Client: The target is a DUF4252 domain-containing protein from Ekhidna sp.

Target sequence: MKKFVLTVMILSITSLAFSQQVVSKYMDKYESDETFTKVSVSSKMFSLFSEMEGSEEDEKLFYDITSKLKGMKVIASEKVSSPKEMYDGAVSDVEKAGFEELMTVKDAEENVKISIREKGGIIEELILVAGGKEKFAMVSIYGEIDLKQISKLASLMRVNQLKYLENIDKAID

Starting binder: EKEKKDKDDDDDYEEGHPVTSFLDILFALIKSLKDVVSSSKSSSDSIYDFLKIIIKLIALILAIIEAYLQKR

The predicted pose of the binder on its target:
């Protein structure tokens, strides 16, 4: 239904450089596949953060960052028979959509790539693609993302999130 | 098949195997997000649960970026 409307729009405006979000394309492709978790969070949900008050510097920064987001979309499955092929295809689609790689982590079992798309020094979308061990995930966060604010938040959250991040640090290291 | 989960939980995770690190954490967060979205009926509690999941997702992304910048 809505997939055909988007396809028709692309056909009728083939001169335009815009396209459906890569994550939306995947959510549409696997719409009927119940092994895939599909989550879409609208800008209205993120705008509620602008009404929240924090007294701590990290809380204020977190709300400021998240209130500028226009949404988040997730598609993921733990029952993917060819996760590397799906990962490789998704990474290719992300590159074709004009994203720039921020970082890649690869080993024998896991592939993760984080990519961004900028306009005028402001990141419009950050996309994470992960695959391995029968798992595939794509996470898209979009809106107005400021890497300086995110970097500052990382410094401030270090103390508050140490327990959570210790597992990540050991796993990556 | 028995050597998969039981051994990973008891023995292998302490030796720093990267087996379940990033993807497992990511999927735990995704499952939590799905649970909040599907079980919540637009209450203020679901907003806070959503906020916690978003904080953890952002923290996960930041931790990966920080680890590569610092090169511990």
């Amino acid at each position: 239904m809505k997939k055909f409307v988007l396809t028709v729009m692309i056909l009728s405006i083939t001169s335009l450089a815009f396209s459906q979000q890569v994550v939306s394309k995947y959510m549409d492709k696997y719409e009927s596949d119940e092994t895939f978790t599909k989550v879409s969070v609208s800008s209205k949900m993120f705008s509620l953060f602008s009404e929240m008050e924090g007294s701590e510097e990290d809380e204020k920064l977190f709300y400021d960052i998240t209130s500028k987001l226009k949404g988040m979309k997730v598609i993921a499955s733990e029952k993917v028979s060819s996760p590397k092929e799906m990962y490789d295809g998704a990474v290719s689609d992300v590159e074709k959509a004009g994203f720039e790689e921020l970082m890649t982590v690869k080993d024998a079992e896991e592939n993760v790539k984080i990519s961004i798309r900028e306009k005028g020094g402001i990141i419009e979308e950050l996309i994470l693609v992960a695959g391995g061990k029968e798992k595939f995930a794509m996470v898209s966060i979009y809106g107005e993302i400021d890497l300086k604010q995110i970097s500052k938040l990382a410094s401030l959250m270090r103390v508050n999130q140490l327990k959570y991040l210790e597992n990540i640090d050991k796993a990556i290291d | 098949e028995k050597e998969k989960k039981d051994k990973d939980d008891d023995d292998d995770y302490e030796e720093g195997h990267p087996v379940t690190s990033f993807l497992d954490i990511l999927f735990a967060l995704i499952k939590s997000l799905k649970d909040v979205v599907s079980s919540s009926k637009s209450s203020s509690d679901s907003i806070y649960d959503f906020l916690k999941i978003i904080i953890k997702l952002i923290a996960l992304i930041l931790a990966i970026i920080e680890a590569y910048l610092q090169k511990r």

Consultant: Every structure and outcome here is a computed prediction, plausible but unconfirmed by measurement.

Client: What does K31R+E66G+Q70N do? Binder Lys31 in helix 1 and Gln70 in helix 2 have no regular partners, while Glu66, also in helix 2, grazes target Arg158.

Consultant: It comes out ahead in the prediction and becomes the reference, the design we build on and compare against. The binder shifts: Arg31 forms a salt bridge with target Glu78, Gly66 brushes target Ile150 and Ala154, and Asn70 hydrogen-bonds to target Ser151. The polar pairings probably help, though no single swap can take the credit.

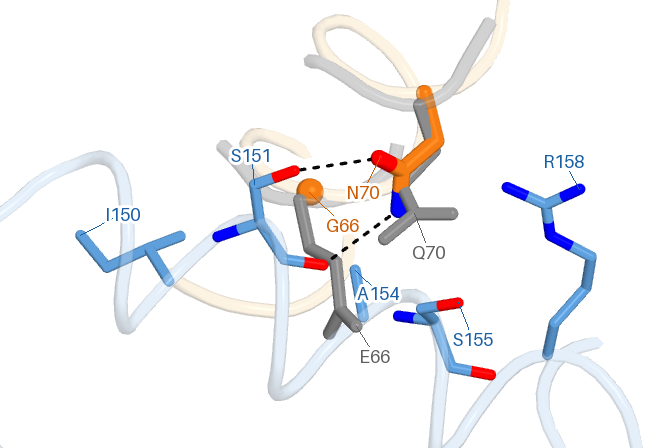
Q70N and E66G, old side chains gray and new orange, with target Ile150, Ser151, Ala154 and Arg158 in blue. Throughout, dashed lines are the polar contacts of just the one model drawn; the discussion ignores those that don't recur across predictions.

Client: And I65F? Binder Ile65 in helix 2 sits against target Leu102, Ile114, Leu126 and Ile150.

Consultant: It is predicted to weaken binding. The ring reaches target Ile123 and Leu147 but loses Ile114, and helix 1 contacts rearrange. Its bulk may nudge the binder out of place.

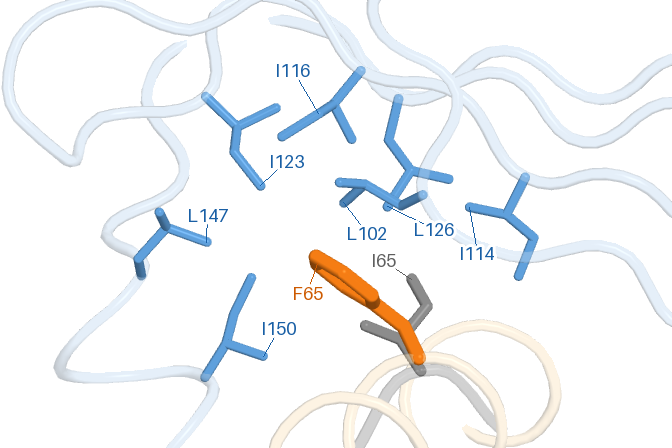
I65F among target Leu102, Ile114, Ile123, Leu126, Leu147 and Ile150.

Client: Binder Thr20 in helix 1 hydrogen-bonds to target Asp107 and Glu110. What about T20S?

Consultant: That is predicted to be neutral, so threonine stays. Serine only skims those residues, suggesting that these hydrogen bonds add little.

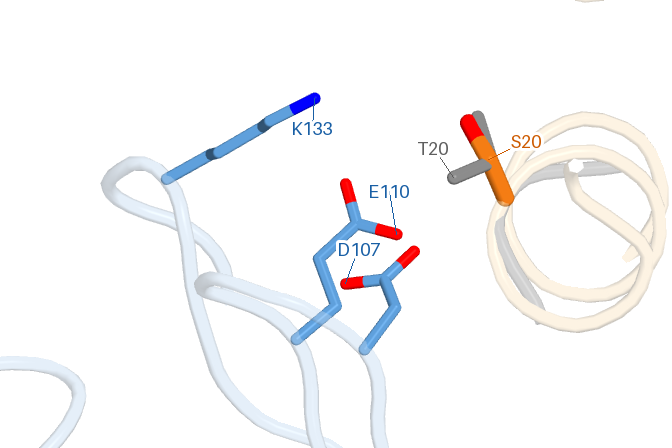
T20S with target Asp107, Glu110 and Lys133.

Client: How does I61V fare? Binder Ile61 in helix 2 rests on target strand residues Val139 and Ile141.

Consultant: The design is a poorer predicted binder. Valine keeps Ile141 but loses Val139, probably leaving a gap in the hydrophobic packing. Binder Arg31 also ends up near the like charge of target Lys135.

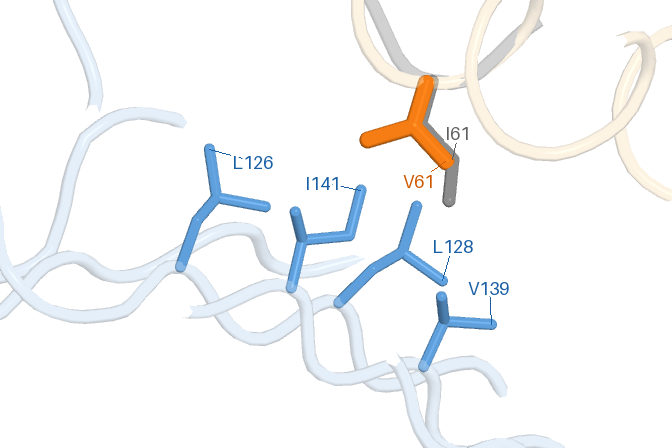
I61V with target Leu126, Leu128, Val139 and Ile141.

Client: What of V19Y, where the binder's helix 1 meets target Val105 and Glu110?

Consultant: Predicted binding is about the same, and the reference stands. Tyrosine finds no lasting partner, and binder Thr20 loses its bond to target Asp107. This edge of the interface seems forgiving.

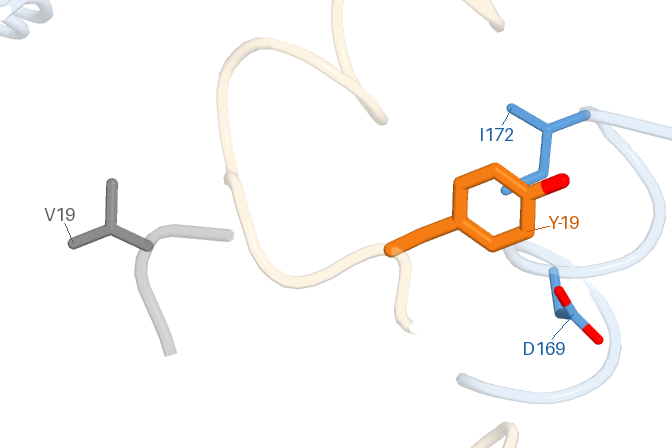
V19Y with target Asp169 and Ile172.

Client: Consider L26W+F50Y+I61M. Binder Leu26 in helix 1 brushes target Leu128 and Ala137. In helix 2, Phe50 contacts target Val39, Val41 and Met45, and Ile61 contacts target Val139 and Ile141.

Consultant: It comes out far behind in the prediction. The binder cannot be placed reliably, so there are no new contacts to interpret. Larger or reshaped side chains may crowd the target's strands, but the swaps cannot be judged separately.

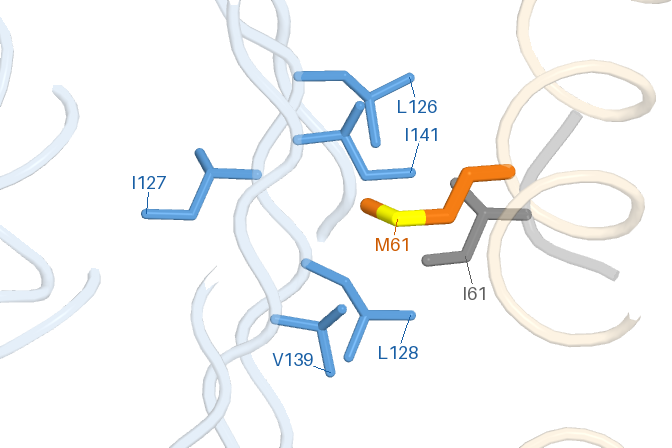
I61M with target Leu126, Leu128, Val139 and Ile141.

Client: Back at binder Thr20, with its bonds to target Asp107 and Glu110, what does T20N do?

Consultant: It is predicted to be deleterious. Asparagine lies against target Ile172 instead. Since serine gives up the same bonds at no evident cost, asparagine's size or shape is the likelier problem.

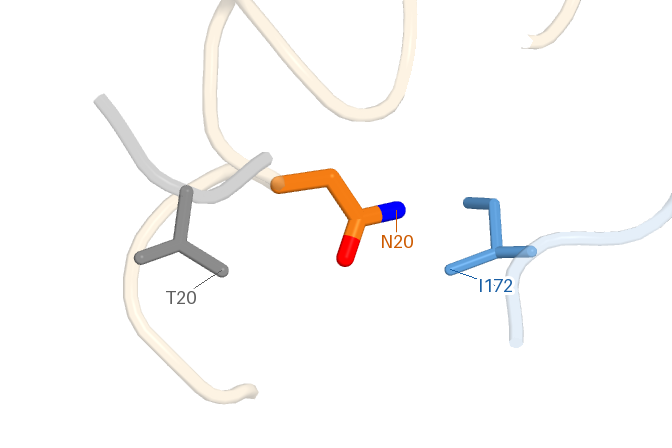
T20N beside target Ile172.

Client: And N70K? Binder Asn70 hydrogen-bonds to the backbone and side chain of target Ser151.

Consultant: This design is predicted to bind more weakly. Lysine loses those bonds and just reaches target Arg158, another positive residue, while some helix 1 contacts disappear. A short amide, able to donate and accept hydrogen bonds, seems better suited here.

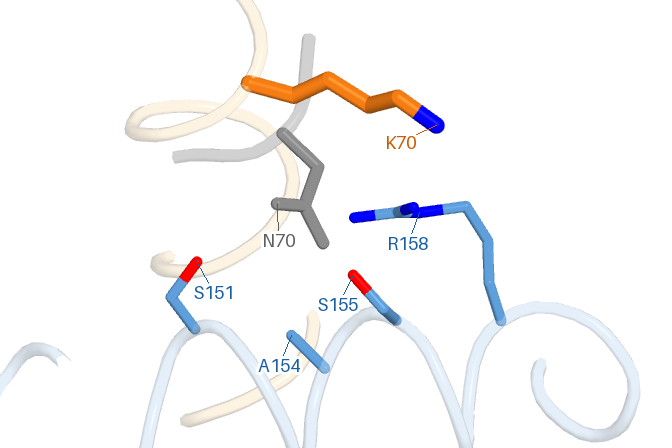
N70K with target Ser151, Ala154, Ser155 and Arg158.

Client: Binder Tyr68 in helix 2 leans on target Met103. What happens with Y68L?

Consultant: It falls behind in the prediction. Leucine still touches Met103, so the local contacts don't explain it. The ring's broad face may matter, or the cost may come from binder Arg31 approaching target Lys135.

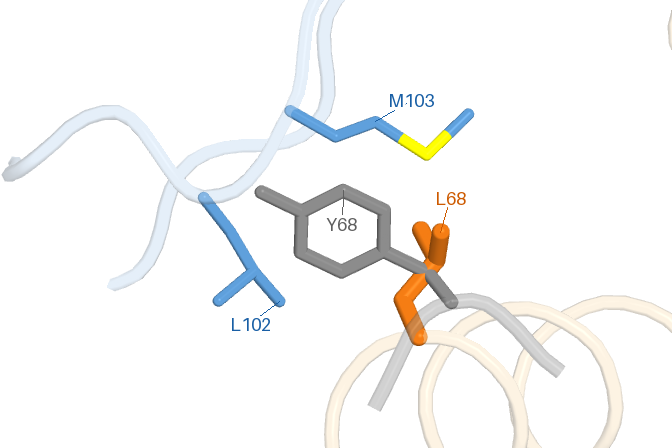
Y68L beside target Leu102 and Met103.

Client: What about L62F? Binder Leu62 in helix 2 touches target Phe62 and Ile150.

Consultant: It is predicted to strengthen binding and joins the reference. The ring keeps both partners and adds target Ile65 and Leu153, apparently filling spare hydrophobic space between target helices. Binder Ile61 also gains target Leu128.

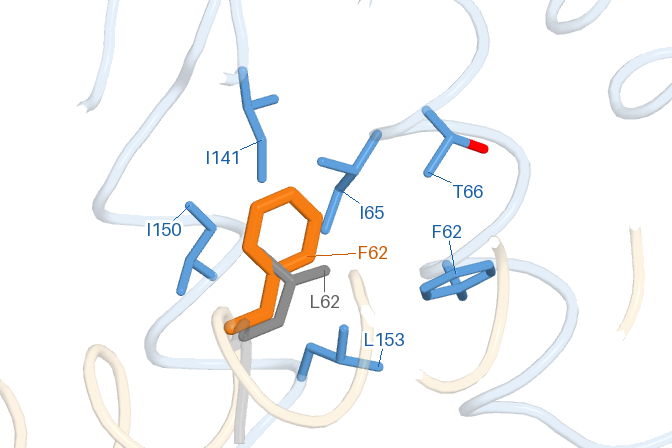
L62F among target Phe62, Ile65, Ile150 and Leu153.

Client: And A63M, next door, where the binder's alanine meets target Leu165?

Consultant: The prediction is essentially unchanged, so alanine stays. Methionine keeps Leu165 and adds target Met157, but ordering a flexible side chain may cancel the gain.

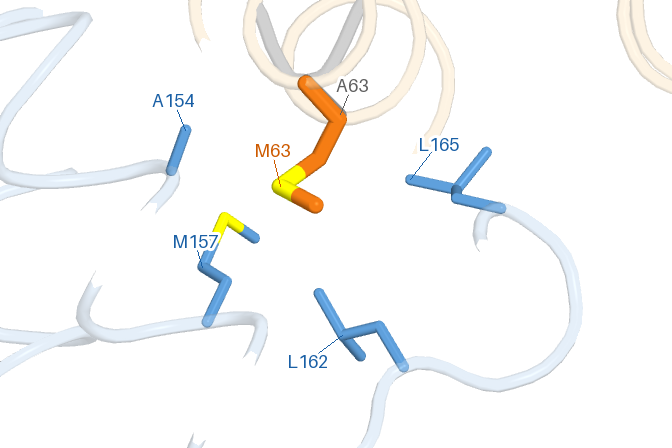
A63M with target Met157, Leu162 and Leu165.

Client: How about D24P+I30M+I55F? In the binder's helix 1, Asp24 grazes target Lys135, and Ile30 lies on target Thr37, Val74 and Ala76. In helix 2, Ile55 meets target Phe49 and Phe62.

Consultant: Together they make a poorer predicted binder. The pose shifts, Pro24 has no stable partner, Met30 loses target Thr37, and Phe55 adds target Tyr63. Proline may disturb helix 1, though any of these swaps could be responsible.

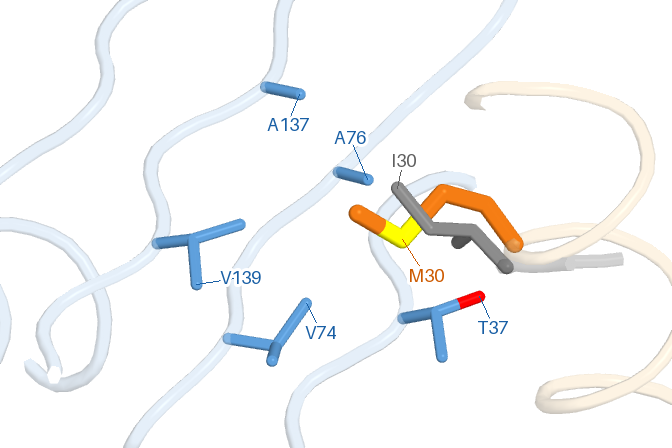
I30M with target Thr37, Val74 and Ala76.

Client: Binder Leu23 in helix 1 contacts target Glu110 and Val112. What does L23K change?

Consultant: It comes out level in the prediction and is not kept. Lysine makes a salt bridge with Glu110 but lets go of Val112, plausibly an even trade.

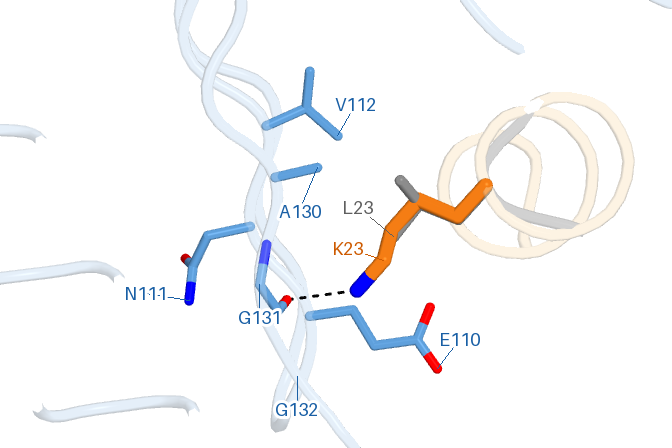
L23K with target Glu110, Asn111 and Val112.

Client: And I58V? Binder Ile58 in helix 2 nestles among target Phe46, Phe62, Thr66 and Met72.

Consultant: That is predicted to be neutral, and isoleucine remains. Valine loses Thr66 but retains the hydrophobic partners, which probably matter more.

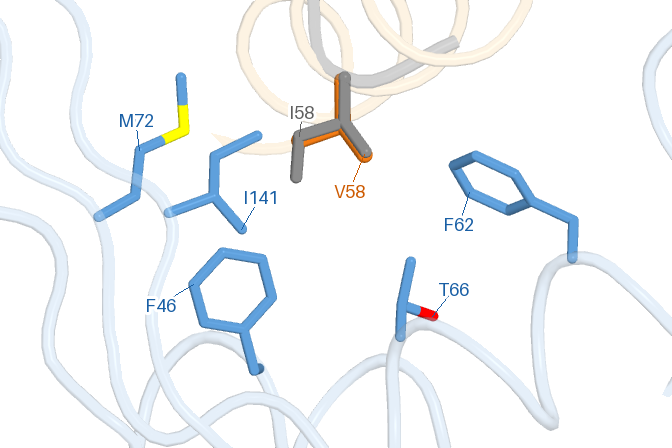
I58V among target Phe46, Phe62, Thr66 and Met72.

Client: What about I55R, replacing the binder isoleucine that lies against target Phe49 and Phe62?

Consultant: The design is predicted to bind more tightly and becomes the reference. Arginine keeps both aromatic partners and adds a salt bridge to target Glu53. Its hydrocarbon stem likely stands in for isoleucine while its charged tip reaches the acidic loop residue.

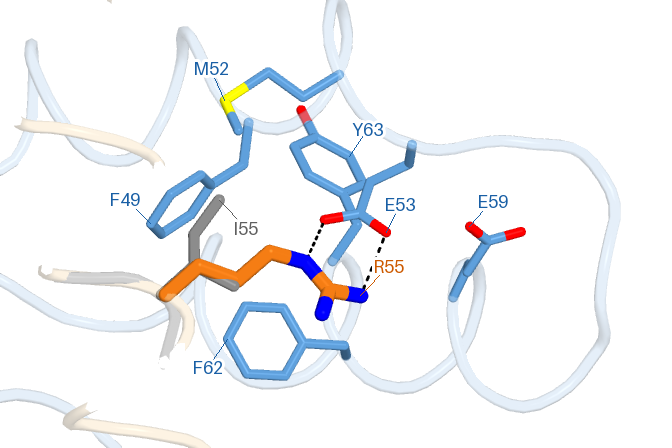
I55R with target Phe49, Glu53 and Phe62.

Client: Binder Ile64 in helix 2 touches target Met103. How does I64M do?

Consultant: Predicted binding holds about steady, so the swap is not adopted. Methionine keeps Met103 and extends to target Val105 and Val112, but its flexibility may offset the extra reach.

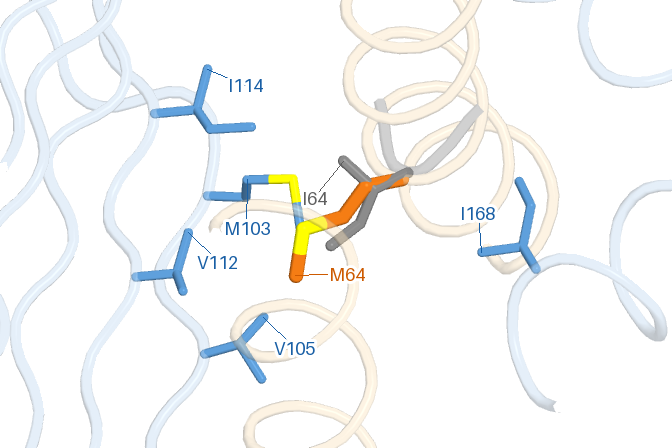
I64M with target Met103, Val105 and Val112.

Client: Which design is best overall?

Consultant: The one carrying K31R+I55R+L62F+E66G+Q70N. It is a far better predicted binder than the start, with a confidently modelled interface.

Final binder: EKEKKDKDDDDDYEEGHPVTSFLDILFALIRSLKDVVSSSKSSSDSIYDFLKIIRKLIALIFAIIGAYLNKR

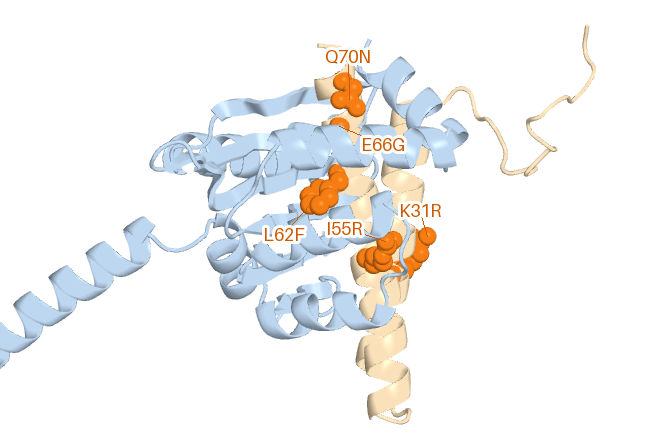
The whole final complex, target pale blue and binder pale orange, with side chains that differ from the start as orange spheres.

Client: So what does this target want from a binder?

Consultant: The predictions favor a closely fitted hydrophobic face on the binder's helix 2: isoleucine at 61 and 65, phenylalanine at 62, tyrosine at 68, and isoleucine or valine at 58. Binder Phe22, Phe27, Ile30, Phe50, Leu51 and Ile54 extend that surface, though none is swapped on its own.

Around this core they favor matched polar side chains: binder Arg55 for target Glu53, Asn70 for target Ser151 and, less certainly, Arg31 for target Glu78. Binder positions 19, 23, 63 and 64 accept the swaps tried without benefit, so added contact alone is not enough.

They disfavor valine at 61, phenylalanine at 65, leucine at 68, asparagine at 20 and lysine at 70. They also argue against D24P+I30M+I55F and, most strongly, L26W+F50Y+I61M, but only as combinations.